The binder covers a largely hydrophobic helix at the C-terminal end of its target, an acylphosphatase from Methanomicrobiales, along with neighbouring loops rich in arginine. All structures and binding outcomes here are computed, not measured.

Target sequence: MKRFVATARGRVQRVGYREHVYNETFERNISGYVMNLKNGEVEIVAEGSEQDLRGFINEINIIRRPIAVKSFTVRWEEATGEYADFEIIRGEIQDELFERVDCMLLQCAETMYRN

The starting design, a helical minibinder of 76 residues: NFEEVFEENYKKNEKDMEEFMEYIIKESKKTGLSLDEAIDKIAEDSEVFAEMDEEEKKLFLMGLKMIGKYVKKKLQ

In silico complex, binder last:
Amino acid sequence: MKRFVATARGRVQRVGYREHVYNETFERNISGYVMNLKNGEVEIVAEGSEQDLRGFINEINIIRRPIAVKSFTVRWEEATGEYADFEIIRGEIQDELFERVDCMLLQCAETMYRN
Amino acid sequence: NFEEVFEENYKKNEKDMEEFMEYIIKESKKTGLSLDEAIDKIAEDSEVFAEMDEEEKKLFLMGLKMIGKYVKKKLQ
């Protein structure tokens, strides 16, 4: 069992990135969390097999519109076993509300942009 | 068209959109800003908007204008 602590920088907040990260744990046995930081970055802590964690990194260190990870730093650590599952840590209610509205409007824009 | 795309997404997110509109109304009353000015302030603070190319910005702003129309109808 391994653990990493990562910081994603770029277009990673208010673009559905936390949900993308969470969804990528479904086929892997990964525990930990993903969280928006006040500085606009996203923190990811994950524990699992090294194989699962390396595959996970490949799927979350991406540029896929509207998501654009411009910098992804990783620190490997000994697993603690402290997490039962993987969760999204959510912030203040109004900040979460703004993210949902921004995501909806971005989704509208993406649909029109392709057409 | 954009209005149809917006209407579909609005219905899927109706609870969140209603809460957002109530927040805009409260912010407008609290600050003395017009509804449009309150919306503009919220958008100004968005890193999503700041990172967009000009065509995406145009479409995003069309969405904000739709929200403004809904807020004004809600107050009538």
């Amino acid at each position: 069992m391994k653990r990493f602590v990562a910081t994603a920088r770029g277009r990673v907040q208010r673009v559905g990135y936390r949900e993308h990260v969470y969804n990528e744990t479904f086929e892997r046995n990964i525990s930990g969390y993903v969280m928006n930081l006040k500085n606009g970055e996203v923190e990811i802590v994950a524990e699992g097999s090294e194989q699962d964690l390396r595959g996970f990194i490949n799927e979350i260190n991406i540029i896929r519109r509207p998501i654009a990870v411009k910098s992804f730093t990783v620190r490997w650590e000994e697993a603690t076993g402290e997490y039962a599952d993987f969760e999204i840590i959510r912030g203040e209610i109004q900040d979460e509300l703004f993210e949902r509205v921004d995501c909806m409007l971005l989704q509208c824009a993406e649909t029109m942009y392709r057409n | 068209n954009f209005e149809e795309v917006f209407e579909e997404n609005y219905k899927k997110n109706e609870k969140d959109m209603e809460e957002f509109m109530e927040y805009i109304i409260k912010e407008s009353k609290k600050t003395g800003l017009s509804l449009d000015e309150a919306i503009d302030k919220i958008a100004e603070d968005s890193e999503v908007f700041a990172e967009m190319d000009e065509e995406e910005k145009k479409l995003f702003l069309m969405g904000l204008k739709m929200i403004g129309k809904y807020v004004k109808k809600k107050l009538q």

Each candidate changes the binder and is compared with its parent, the best design so far.

## Candidate 1: E19K+Y23D

In the E19K+Y23D variant, the predicted interaction with the target is weakened. In the parent's first helix, Glu19 rests on target Leu97, and Tyr23 on target Gln94 and Phe98. The variant cannot be placed reliably. Losing the aromatic cover over Phe98 may be responsible, but the changes are not tested separately.

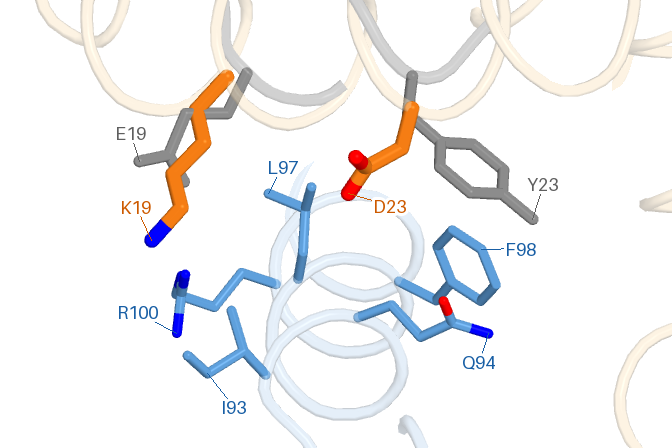
E19K+Y23D overlaid on the parent's pose near target Gln94, Leu97 and Phe98, with old side chains gray, new ones orange and target residues blue. Dashes in these pictures mark polar contacts in a single prediction; some don't hold up in repeat predictions, and the text doesn't count them.

## Candidate 2: F6I

F6I likely makes a poorer binder than the parent, by prediction. Binder Phe6, in helix 1, lies against target Met104 and Leu105, and no dependable pose emerges without it. Isoleucine is also hydrophobic, but its shorter, branched shape may not fill the same space.

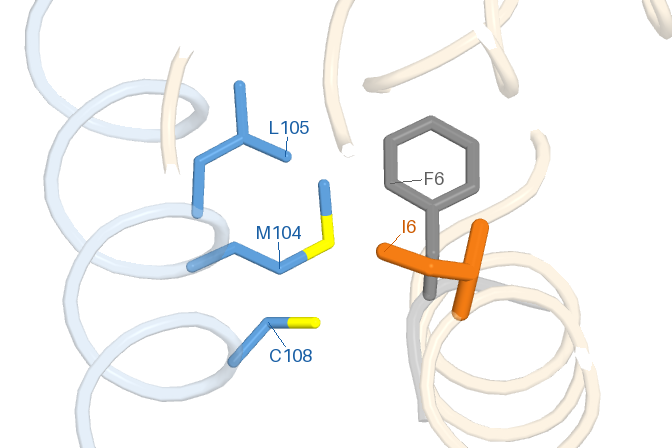
F6I beside target Met104, Leu105 and Cys108.

## Candidate 3: I67R

When I67R is introduced into the parent, modelled binding is weakened. Ile67, in binder helix 4, touches target Leu105. The variant's placement is uncertain, plausibly because a charged group is costly to bury against leucine.

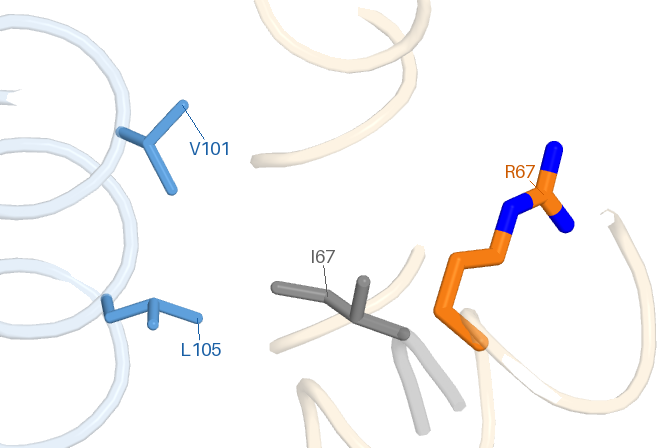
I67R overlaid on the parent's pose near target Val101 and Leu105.

## Candidate 4: E56R

As I read the prediction, E56R is a loss for binding. Glu56, in binder helix 4, forms salt bridges with target Arg11 and Arg65. Arginine would turn that attraction into repulsion, which may explain why no convincing complex appears.

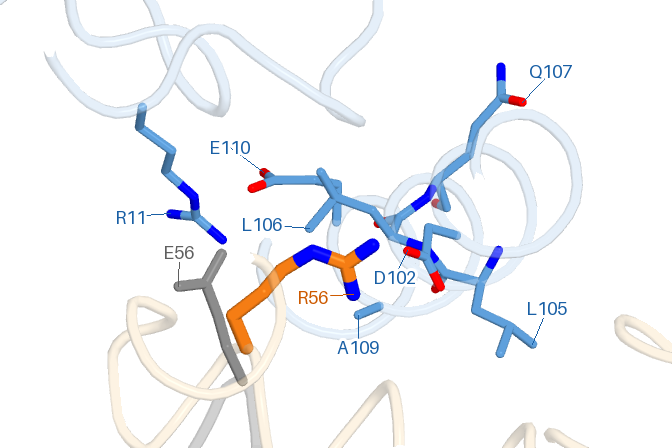
E56R overlaid on the parent's pose near target Arg11, Leu106 and Ala109.

## Candidate 5: F20L

For F20L, the computed effect on binding is unfavorable. Phe20, in binder helix 1, sits against target Leu97, Phe98 and Val101. Leucine yields no trustworthy pose, suggesting that this patch needs the broad ring.

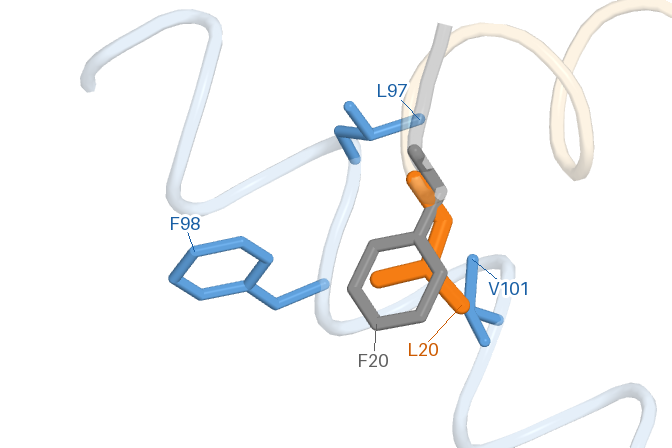
F20L overlaid on the parent's pose near target Leu97, Phe98 and Val101.

## Candidate 6: V48W+F60L

In the V48W+F60L variant, the interaction is predicted to weaken. Val48, in binder helix 3, meets target Arg14, while Phe60, in helix 4, meets target Asp102 and Leu105. The variant has no well-defined position. Tryptophan could be too bulky or leucine too small, and the pair cannot tell us which.

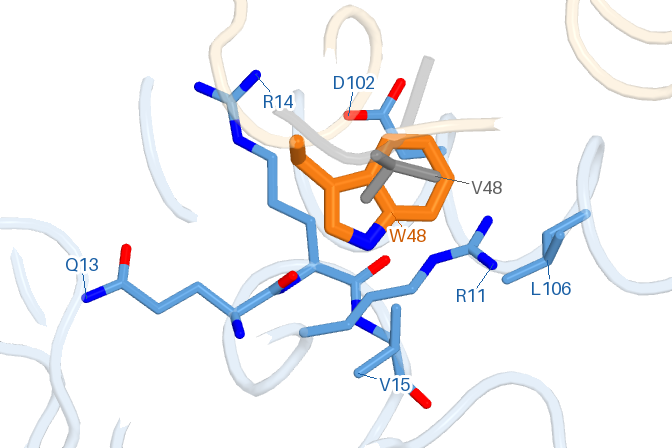
V48W overlaid on the parent's pose near target Arg11, Arg14 and Val15.

## Candidate 7: V48L

V48L is expected to make a far better binder than the parent. Where valine reaches only target Arg14, leucine also contacts Arg11, Asp102 and Leu106. Its extra length appears to bridge the target's loop and helix, and arginine's hydrocarbon stem can pack well against a nonpolar neighbour. This candidate replaces the starting design as the parent.

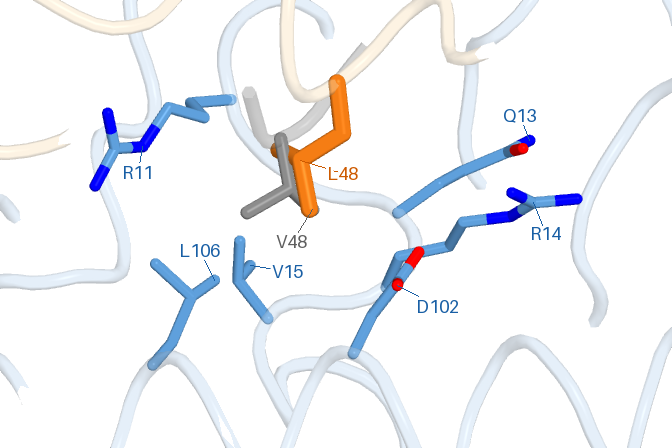
V48L among target Arg11, Arg14, Asp102 and Leu106.

## Candidate 8: F2L+E55S

When F2L+E55S is introduced, predicted binding falls sharply. In binder helix 1, Leu2 keeps phenylalanine's contact with target Met112 but loses Cys108. In helix 4, Ser55 only grazes target Tyr113, against which glutamate rests. Both shorter side chains give up packing, so either could contribute.

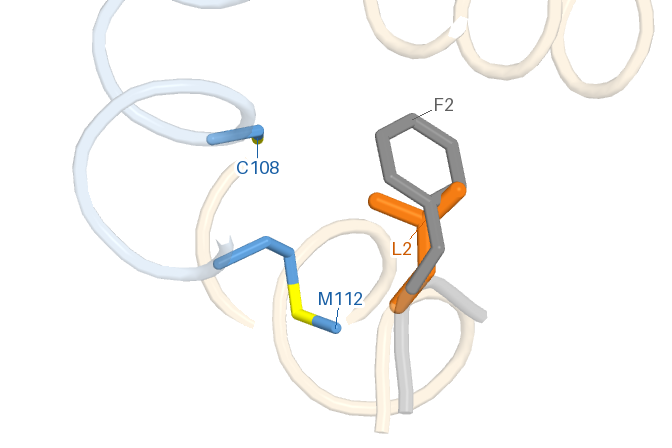
F2L beside target Cys108 and Met112.

## Candidate 9: L59Q+I67M

I read L59Q+I67M as a predicted loss for binding. In binder helix 4, Gln59 still meets target Ala109 and Met112, but brings a polar amide to a nonpolar patch. Met67 fails to hold isoleucine's contact with target Leu105. Either change may account for the decline.

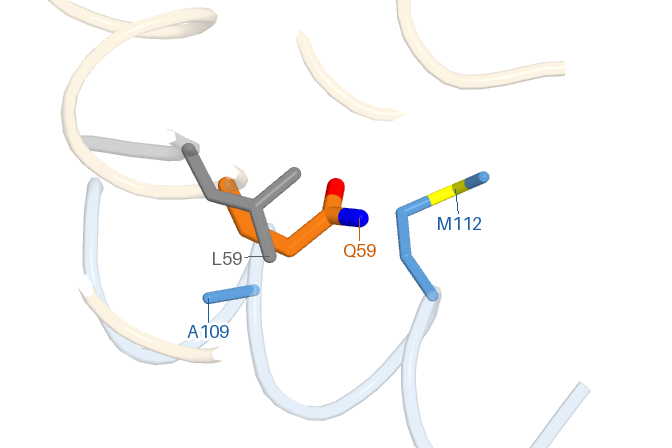
L59Q beside target Ala109 and Met112.

## Candidate 10: E19R+Y23F

For E19R+Y23F, the computed verdict on binding is neutral. Binder Phe23 retains the contacts with target Gln94 and Phe98, suggesting that tyrosine's hydroxyl is dispensable. Binder Arg19 still lies on target Leu97, though near the like charge of Arg100. Opposing effects could cancel, and neither change is kept.

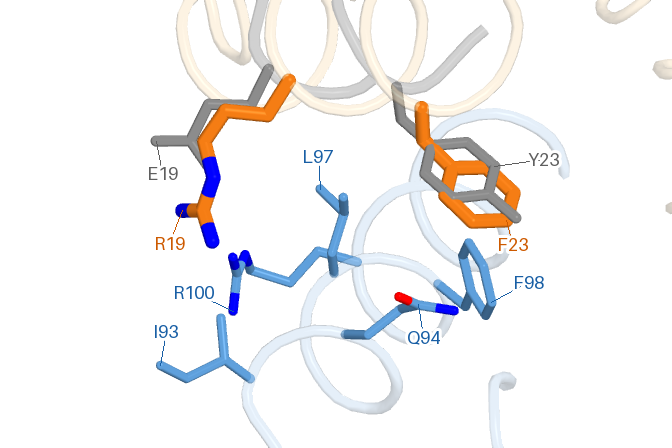
E19R+Y23F near target Gln94, Leu97, Phe98 and Arg100.

## Candidate 11: E56M

In the E56M variant, the modelled interaction is weakened. Methionine keeps contact with target Tyr113 and adds Ala109, but forfeits the salt bridges to Arg11 and Arg65. Elsewhere, binder Leu59 gains target Tyr113, while binder Met17 and Phe60 lose target Val101 and Asp102, respectively. The new packing apparently cannot repay these losses.

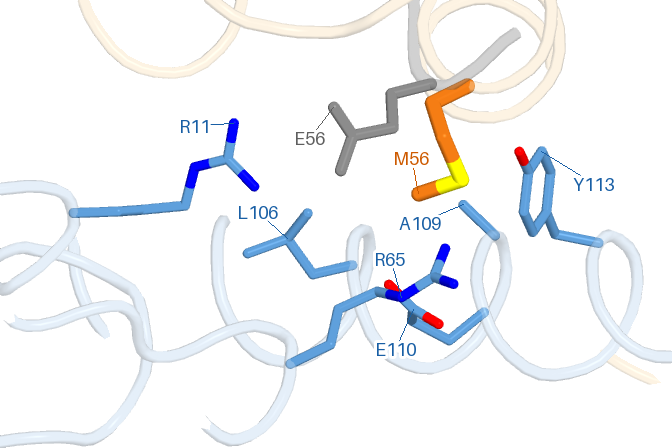
E56M among target Arg11, Arg65, Ala109 and Tyr113.

## Candidate 12: D53E

D53E is expected to give a poorer binder than the parent. Asp53, in a binder loop, only brushes target Arg65 and Tyr113 in this parent, and glutamate keeps just the faint Tyr113 contact. So small a difference does not clearly explain the result.

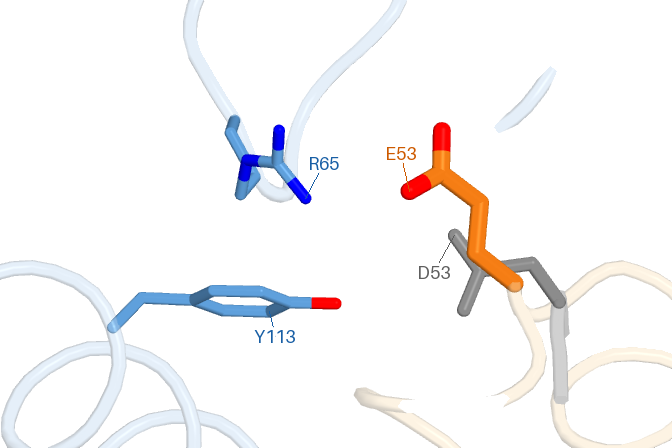
D53E near target Arg65 and Tyr113.

## Candidate 13: F20T

When F20T enters the parent, predicted binding is greatly weakened. Binder Phe20 covers target Phe98 and Val101, whereas the threonine variant finds no reliable fit. Together with F20L, this suggests that smaller side chains, polar or not, serve this patch poorly.

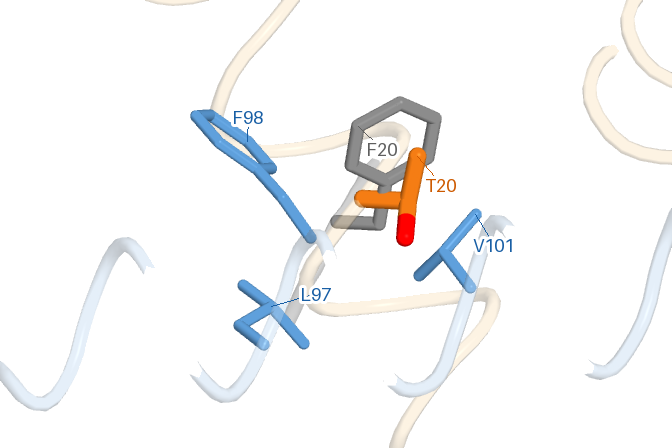
F20T overlaid on the parent's pose near target Leu97, Phe98 and Val101.

## Candidate 14: E56K

To my eye, E56K is a large loss for computed binding. Binder Glu56 pairs with target Arg11 and Arg65 and leans on Tyr113, but with lysine the arrangement is unresolved. As with E56R, positive charge probably repels those arginines.

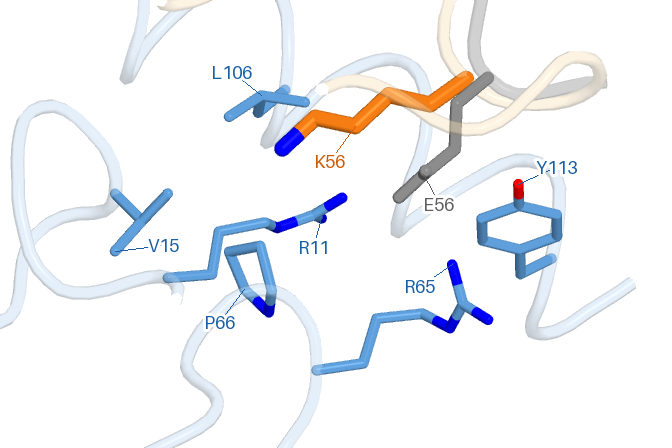
E56K overlaid on the parent's pose near target Arg11, Arg65 and Tyr113.

## Candidate 15: F2Y+E51M

For F2Y+E51M, the predicted effect on binding is favorable. Binder Tyr2 preserves the ring's contacts with target Cys108 and Met112. In binder helix 3, Met51 settles against target Arg11, which glutamate hardly reaches in the parent, and Leu48 gains target Val15. Closer packing on this loop is a plausible cause, though neither change is isolated. Both are carried forward.

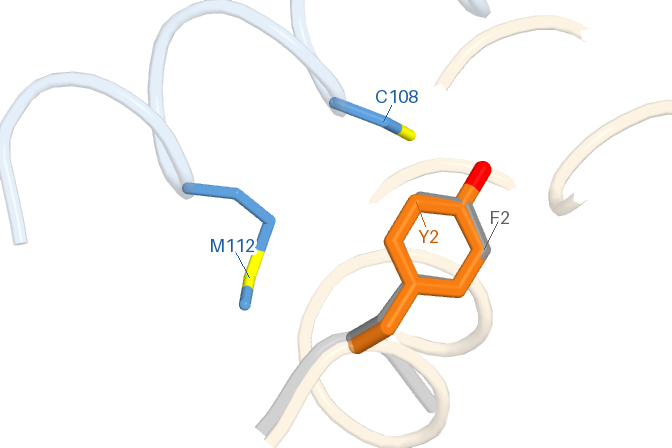
F2Y beside target Cys108 and Met112.

## Candidate 16: F60Y

In the F60Y variant, the predicted interaction is strengthened. Binder Tyr60 keeps the ring against target Asp102 and Leu105 and adds a hydrogen bond to Asp102. The hydroxyl probably helps by giving that carboxylate a polar partner without sacrificing packing. The change is kept.

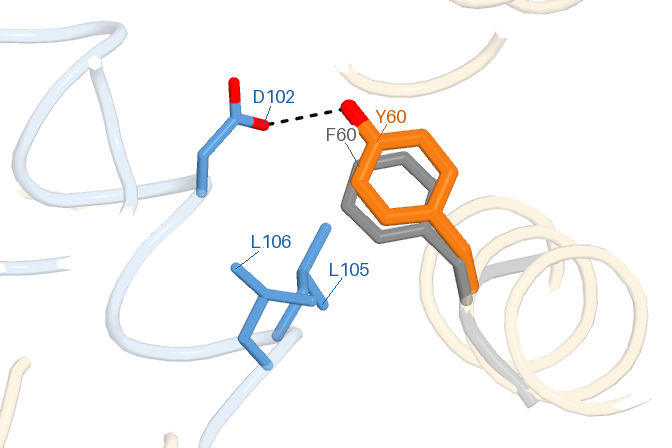
F60Y beside target Asp102, Leu105 and Leu106.

## What this target wants

The best design carries F2Y+V48L+E51M+F60Y. Its interface is confidently modelled, and it is predicted to bind far better than the start.

Final sequence: NYEEVFEENYKKNEKDMEEFMEYIIKESKKTGLSLDEAIDKIAEDSELFAMMDEEEKKLYLMGLKMIGKYVKKKLQ

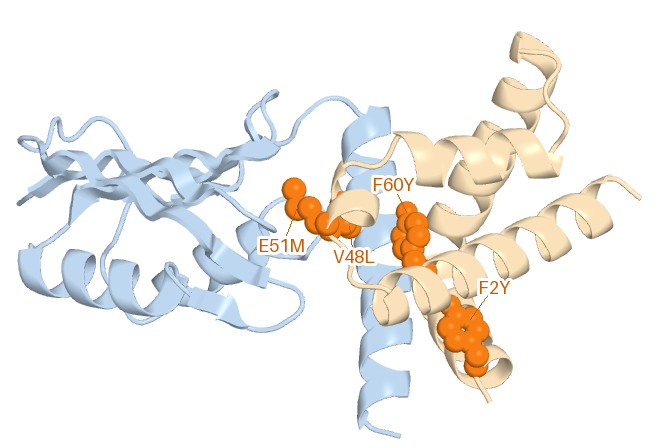
The final complex, with the target pale blue, the binder pale orange and side chains that differ from the start as orange spheres.

Along the target's helix, the predictions favor large nonpolar side chains. Binder Phe6 and Phe20 have the clearest support, and position 67 prefers isoleucine to arginine. Rings at binder positions 2 and 23 and leucine at 59 also look useful, though that evidence comes from paired changes.

Around the target's loops and the adjoining helix face, the predictions favor binder Leu48 for reach, Tyr60 for its hydrogen bond to target Asp102, and Glu56 for pairing with target Arg11 and Arg65. Binder Met51 may add packing, and position 53 does better with aspartate than glutamate.

The changes to avoid, on these predictions, are those that shrink the binder's aromatic contacts, put polar or charged groups against hydrophobic patches, or remove or reverse the negative charge at binder position 56.